A binder for this streptococcal MerR-family transcriptional regulator faces a mixed chemical problem. The largely helical site places long, positively charged side chains among aromatic and aliphatic ones, so charge and shape must be matched together.

Target: MDKYTLQKHISLRIRYLRKQKKMTQWELNKKANLGINYIYNIENKNLNIKLETLEKIIIALEVAEAEFFNFLNQEADSEITKTFEQISELPISKRRKLLDAINLILETLEQ

Starting nanobody: QVQLQESGGGLVQAGGSLRLSCAASGRTFSKYDVGWYRQAPGKERELVATILNNNIALYADSVRGRFTIARDNAKNTVYLQMNSLNPEDTAVYYCNAEYYLPRSGPSLDYWGQGTQVTVSS

Here is the predicted structure of the unmutated complex.
């Protein structure tokens, strides 16, 4: 099911988000304050990425870390995801009541 | 220099299908990332799908499972098969090609003029 390494997935995610933001490799490289051709090497040569460097790239892409790593959850049930999005739109008091009820139901099912 | 020509747009009823084509002239497409972007009235242009120079396809969440991007290097053409269309897919669709020059500064990219897709309910 997951036929790529984590490093490959990260390189593909950088490439996707960079294109979504309509940035060239050079523009992202400059914005993240990286050495010459760093983004090219990540995307085309599968360059090994330090966590510190990845953090700079995520900041330069202007996405939250949760959004950047959303590719790890791509196989989540889309119906469940859609339901949670609907729940997140509720006022905080109703949301808490609903989540408490769901958790109680889940405890019953675990028996 | 690369010139891009989109075709295949038009009017279609909801639930229907269309196939967009992006044909390149001037240079071979095989080493390019080629993608489709769309712009609905009053909205920013957004990425729909891209097929990378190594033939890996990437999709926006809103179209995954409904759209398929494919490259035909023999015809120097990239296709976007759009199935299960809904009115929210109505937009001008633009082809984009991006080429990586490892020793150059900015990447080179090229845009087509766009093709209208209209999905009626």
């Amino acid at each position: 099911m997951d036929k790529y390494t984590l490093q490959k997935h990260i390189s593909l995610r950088i490439r996707y988000l960079r294109k979504q933001k309509k940035m060239t490799q050079w523009e992202l490289n400059k914005k993240a304050n990286l050495g010459i051709n760093y983004i090219y090497n990540i995307e085309n040569k599968n360059l090994n990425i330090k966590l510190e460097t990845l953090e700079k790239i995520i900041i330069a892409l202007e996405v939250a870390e949760a959004e950047f790593f959303n590719f790890l959850n791509q196989e989540a049930d889309s119906e469940i995801t859609k339901t949670f999005e609907q729940i997140s739109e509720l006022p905080i008091s109703k949301r808490r009541k609903l989540l408490d009820a769901i958790n109680l139901i889940l405890e019953t099912l675990e028996q | 220099q690369v010139q891009l020509q989109e075709s295949g747009g038009g009017l279609v009823q909801a639930g229907g299908s269309l196939r967009l084509s992006c044909a390149a002239s001037g240079r071979t497409f095989s080493k390019y990332d080629v993608g489709w972007y769309r712009q609905a009235p009053g909205k920013e242009r957004e990425l729909v799908a891209t097929i990378l120079n190594n033939n890996i396809a990437l999709y926006a969440d809103s179209v995954r499972g409904r759209f398929t991007i494919a490259r035909d290097n023999a015809k120097n053409t990239v296709y976007l098969q759009m199935n299960s269309l809904n009115p929210e897919d109505t937009a001008v669709y633009y082809c984009n090609a991006e080429y990586y020059l490892p020793r150059s500064g900015p990447s080179l990219d090229y845009w087509g003029q766009g093709t209208q897709v209209t999905v009626s309910s």

Numbering is sequential along each chain, not by an antibody scheme. All structures and effects on binding described here come from computation, not laboratory measurement. Each design alters the nanobody and is compared with its parent, the best design so far.

## Design 1: E98D/P106R

In CDR3, Glu98 forms salt bridges with target Arg18 and Lys19, while Pro106 grazes target Trp26. With E98D/P106R, predicted binding comes out stronger, and this design becomes the parent. The shorter Asp98 keeps only the Lys19 bridge, Arg106 has no stable partner, and two framework hydrogen bonds disappear. These contacts do not explain the gain.

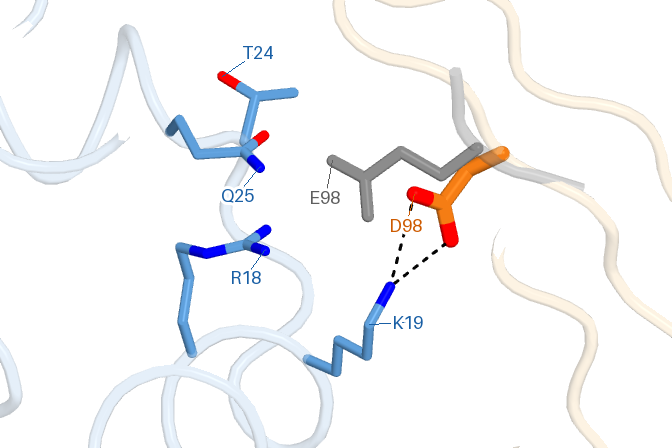
E98D near target Arg18, Lys19, Thr24 and Gln25, with the old side chain gray, the new one orange and target residues blue. Each close-up shows one of several predicted models, with close polar atoms joined by dashes; the description keeps to bonds found in a majority of the models.

## Design 2: I56M/P102D

Ile56 in CDR2 rests against target Tyr4 and Leu12. Pro102 in CDR3 lies on target Tyr40, its backbone hydrogen-bonded to target Asn37. With I56M/P102D in place, the modelled target is engaged less well. Met56 adds target Lys8, but Asp102 loses both partners, suggesting that a carboxylate poorly replaces a ring against Tyr40.

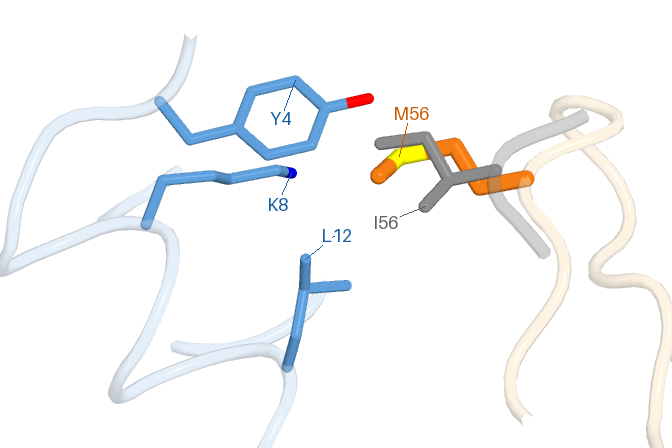
I56M beside target Tyr4, Lys8 and Leu12.

## Design 3: D33Y/D98H

Asp33 in CDR1 pairs with target Arg15 and Lys19, and Asp98 also pairs with Lys19. D33Y/D98H is predicted to reduce affinity sharply. No reliable complex emerges, probably because bulky, largely neutral rings replace both acids facing the basic cluster.

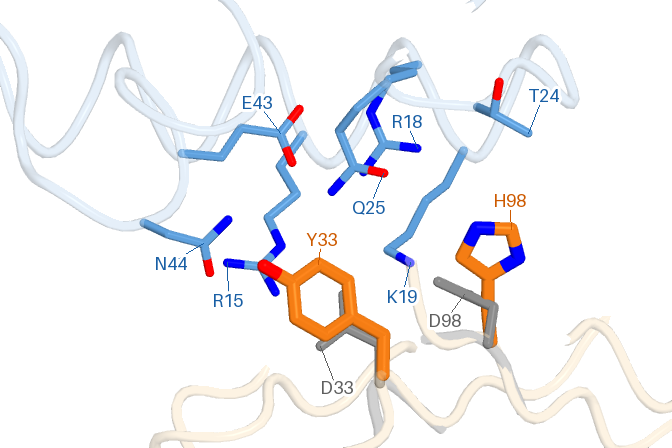
D33Y/D98H laid onto the parent's pose, near target Arg15, Arg18 and Lys19.

## Design 4: L58V

Leu58 in CDR2 leans on target Tyr16. Upon L58V, the modelled complex forms far less readily, and its arrangement is uncertain. Valine is also hydrophobic, but is shorter and branches nearer the backbone, so it may fail to reach the ring.

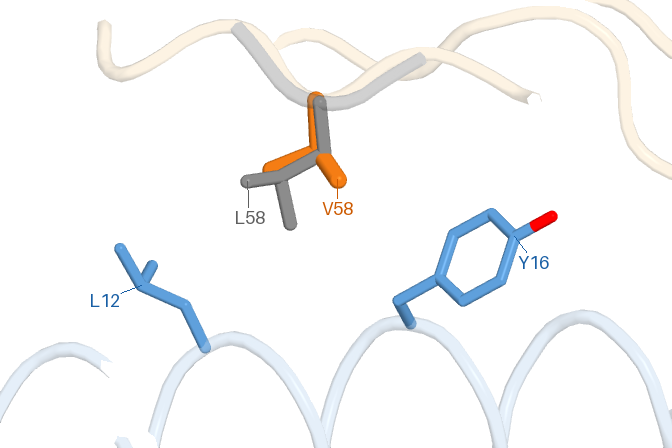
L58V beside target Leu12 and Tyr16.

## Design 5: D33E/L52V

Asp33 bridges target Arg15 and Lys19, while Leu52 in CDR2 lies along Arg15. D33E/L52V seems to hurt predicted binding badly. The model finds no convincing placement. A longer acid could misalign the salt bridges, or valine could leave the arginine's hydrocarbon stem uncovered.

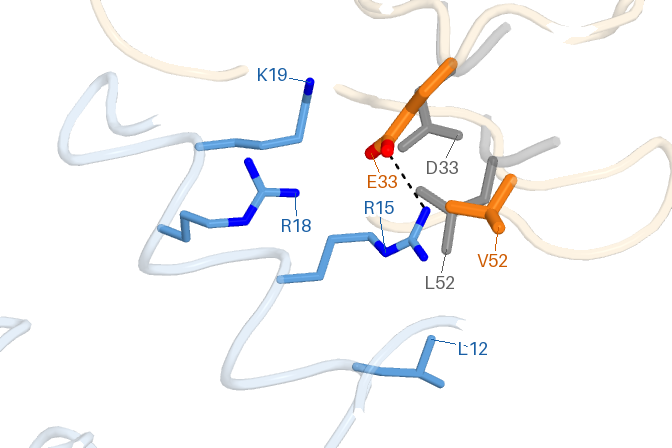
D33E/L52V near target Leu12, Arg15, Arg18 and Lys19.

## Design 6: D33E/D98E

The binder's two aspartates share target Lys19, and Asp33 also holds Arg15. For D33E/D98E, the computed effect is a large decrease in binding. Although charge is conserved, no dependable pose remains. The starting nanobody accommodates Glu98, so suspicion falls on the extra length at position 33.

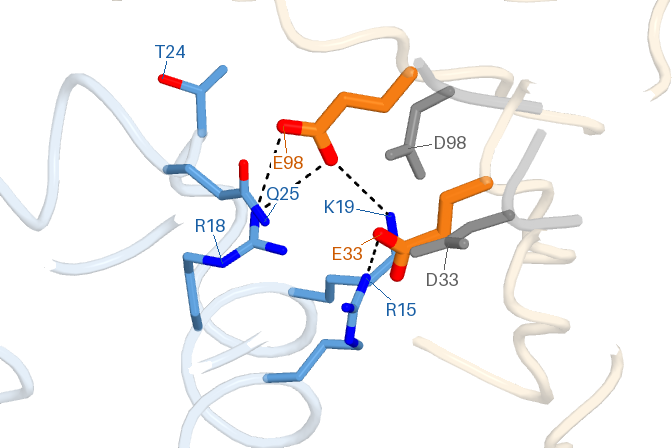
D33E/D98E near target Arg15, Arg18 and Lys19.

## Design 7: T50W/L52Y

In CDR2, Thr50 touches target Lys19 and Leu52 touches target Arg15. With T50W/L52Y, predicted binding comes out much weaker. The complex cannot be modelled with confidence, plausibly because two large rings crowd the basic side chains.

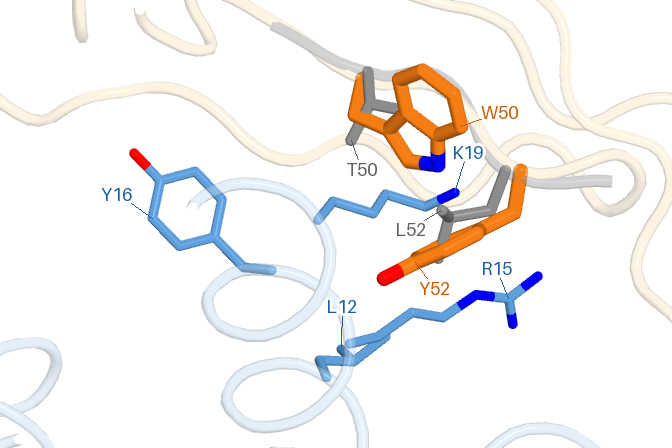
T50W/L52Y laid onto the parent's pose, near target Leu12, Arg15, Tyr16 and Lys19.

## Design 8: T28G/Y99G

Neither Thr28 in CDR1 nor Tyr99 in CDR3 has a lasting target contact. With T28G/Y99G in place, the modelled target is engaged better, making this the parent. The glycines also have no partners, but Asp98 now bridges target Arg18, and binder Tyr37 regains a hydrogen bond to the backbone of target Lys19. Added flexibility may let the loops settle, even though Asp33 approaches the like-charged target Glu43.

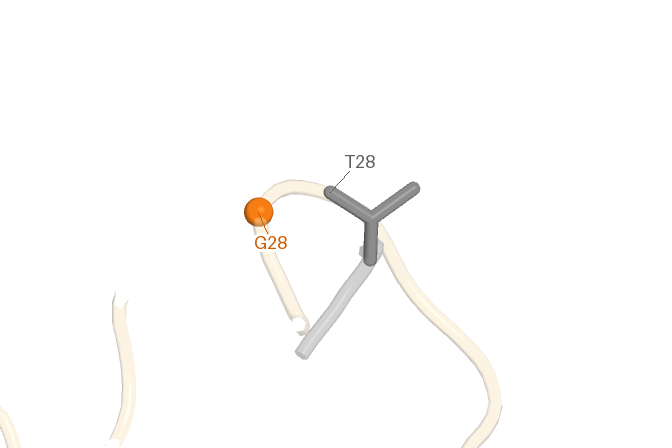
T28G, with the old binder laid onto the new pose and no target residue close enough to draw.

## Design 9: Y100F/P102N

Tyr100 in CDR3 nestles among target Gln25, Trp26, Asn37 and Tyr40, hydrogen-bonding to Asn37. Pro102 also meets the last two. Y100F/P102N is predicted to reduce affinity greatly. Phe100 retains only Tyr40, and Asn102 has no firm contact. Losing the tyrosine hydroxyl, the proline ring or both probably loosens the loop.

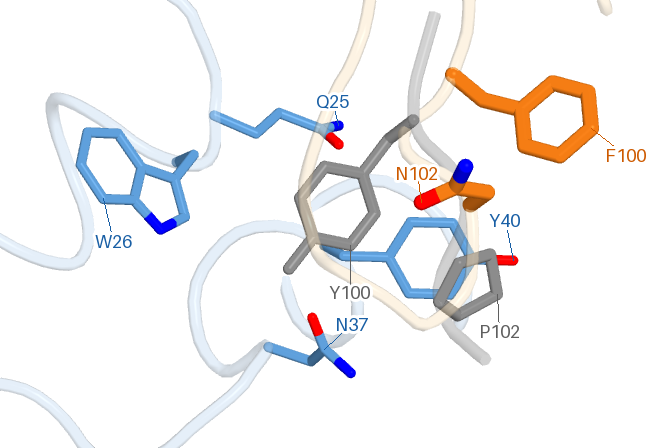
Y100F/P102N near target Gln25, Trp26, Asn37 and Tyr40.

## Design 10: D109N

Asp109 in CDR3 only brushes target Thr24. Upon D109N, the modelled complex forms more readily, and the change is carried forward. Asn109 makes the same marginal contact. Removing a charge with no target partner may lower the cost of shedding water, but the contacts offer no explanation.

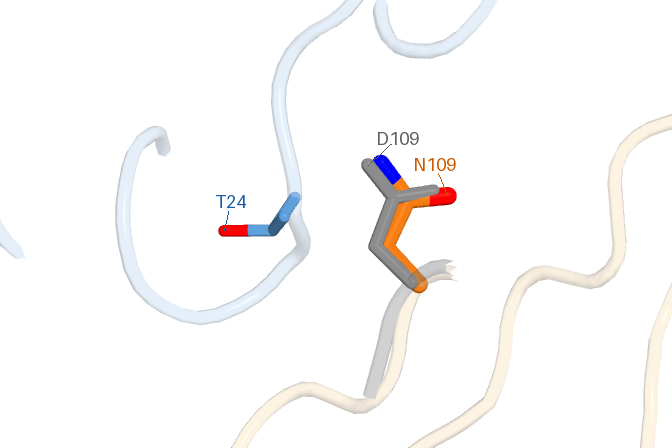
D109N beside target Thr24.

## Design 11: D98N/Y100W

Asp98 pairs with target Arg18 and Lys19, while Tyr100 occupies the aromatic patch and bonds to target Asn37. D98N/Y100W seems to hurt predicted binding severely. Asn98 offers just a hydrogen bond to Lys19. Trp100 keeps most of tyrosine's contacts, but binder Ser107 loses hydrogen bonds to target Thr24 and Gln25. The missing charge is a likely cause, though tryptophan's bulk may contribute.

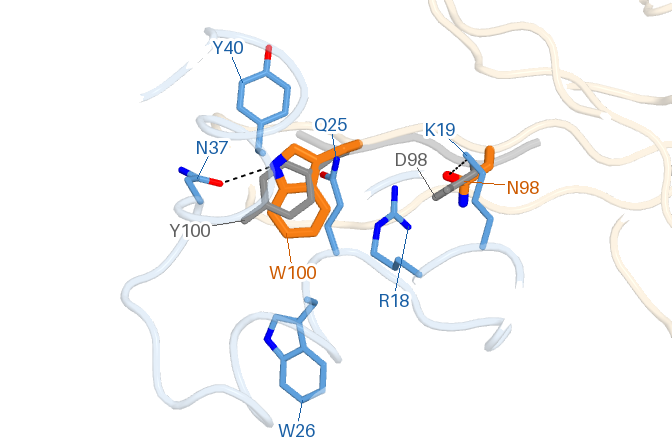
D98N/Y100W near target Arg18, Lys19, Gln25, Trp26, Asn37 and Tyr40.

## Design 12: S104R

Ser104 in CDR3 has no regular target partner. For S104R, the computed effect on binding is negligible, and the parent stays. Arg104 finds no partner either and presumably faces solvent.

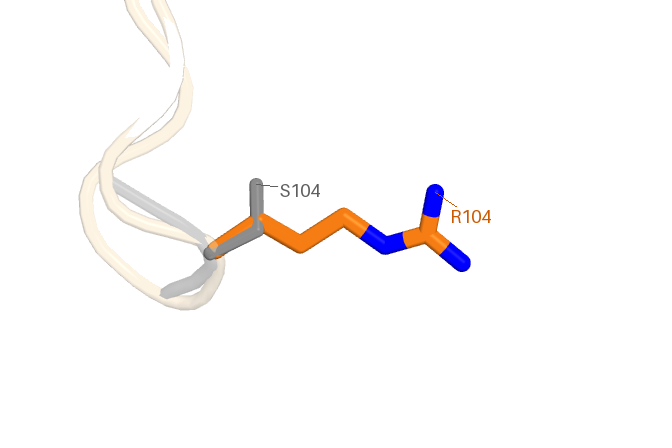
S104R, with no target residue close enough to draw.

## Design 13: Y59I

Tyr59 in CDR2 skims target Tyr16. With Y59I, predicted binding comes out about equal to the parent's, and the change is not kept. Ile59 is equally peripheral, and a new contact between binder Asn109 and target Thr24 brings no evident benefit.

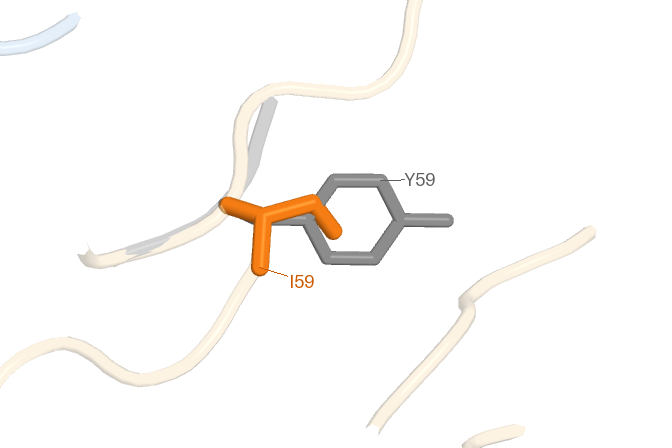
Y59I, with no target residue close enough to draw.

## Design 14: T50R/Y100F

Thr50 adjoins target Lys19, and Tyr100 bonds to target Asn37 beside Trp26 and Tyr40. With T50R/Y100F in place, the modelled target is engaged far worse. No credible pose results. Arginine would bring bulk and positive charge up against a lysine, while phenylalanine lacks the hydrogen-bonding hydroxyl, so either could be responsible.

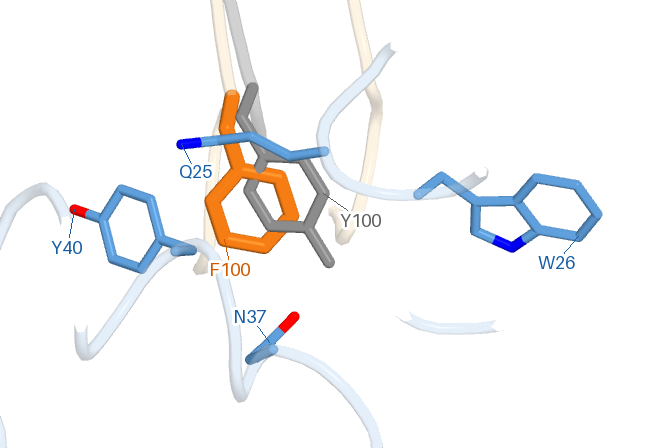
Y100F laid onto the parent's pose, near target Gln25, Trp26, Asn37 and Tyr40.

## Design 15: I56G/G105I

Ile56 covers target Tyr4 and Leu12, while Gly105 in CDR3 lightly touches target Trp26, Ile36 and Asn37. I56G/G105I is predicted to reduce affinity. Ile105 now presses against Ile36, but Gly56 holds nothing. The new hydrophobic contact apparently fails to repay the lost one.

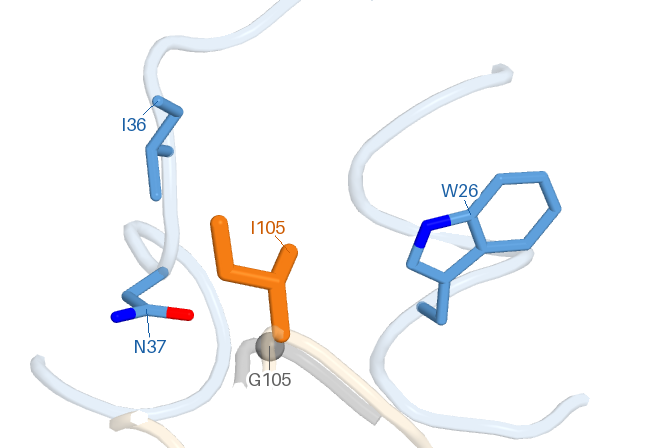
G105I near target Trp26, Ile36 and Asn37.

## Design 16: Y59W/P102Y

Tyr59 sits at the fringe of target Tyr16, and Pro102 meets target Asn37 and Tyr40. Upon Y59W/P102Y, the modelled complex forms about as readily, so the parent stands. Trp59 remains marginal. Tyr102 preserves the backbone hydrogen bond and lies against both partners, suggesting that another ring can substitute for proline.

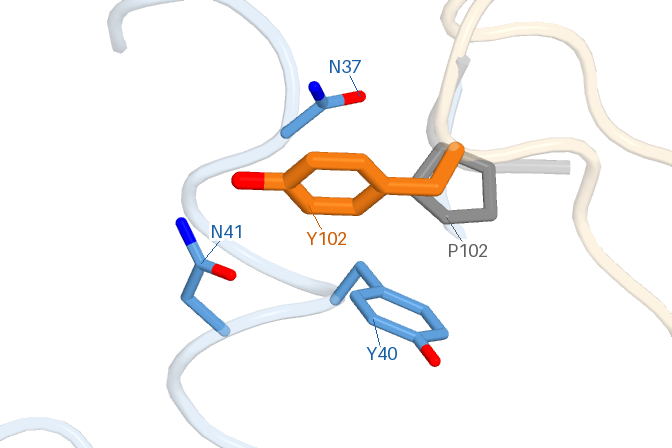
P102Y near target Asn37, Tyr40 and Asn41.

## The resulting nanobody

Design 10, carrying T28G/E98D/Y99G/P106R/D109N, is the best overall. Its interface is modelled confidently, and its predicted binding is far better than the starting nanobody's.

Final sequence: QVQLQESGGGLVQAGGSLRLSCAASGRGFSKYDVGWYRQAPGKERELVATILNNNIALYADSVRGRFTIARDNAKNTVYLQMNSLNPEDTAVYYCNADGYLPRSGRSLNYWGQGTQVTVSS

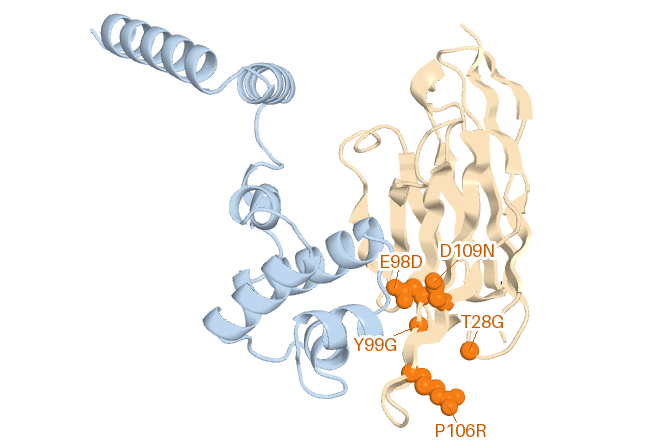
The final complex, with the target pale blue, the binder pale orange and side chains that differ from the start as orange spheres.

The predictions favor short acids at binder positions 33 and 98, facing target Arg15, Arg18 and Lys19, with compact Thr50 and Leu52 alongside. They favor leucine at 58 against target Tyr16 and a sizeable hydrophobic side chain at 56 over target Tyr4 and Leu12. Around target Asn37 and Tyr40, they prefer tyrosine at binder position 100 and a ring, proline or tyrosine, at 102. Binder Tyr37, Arg45, Leu47, Asn53 and Ser107 also support the interface, but are not varied.

The predictions disfavor lengthening Asp33, neutralizing the central acids, crowding position 50, shortening Leu58 and placing small polar residues at 102. Only the Leu58 warning rests on a single change, the others on paired ones. Positions 59 and 104 tolerate the substitutions tried, and the predicted gains come mostly from the margins of the interface, with its central chemistry preserved.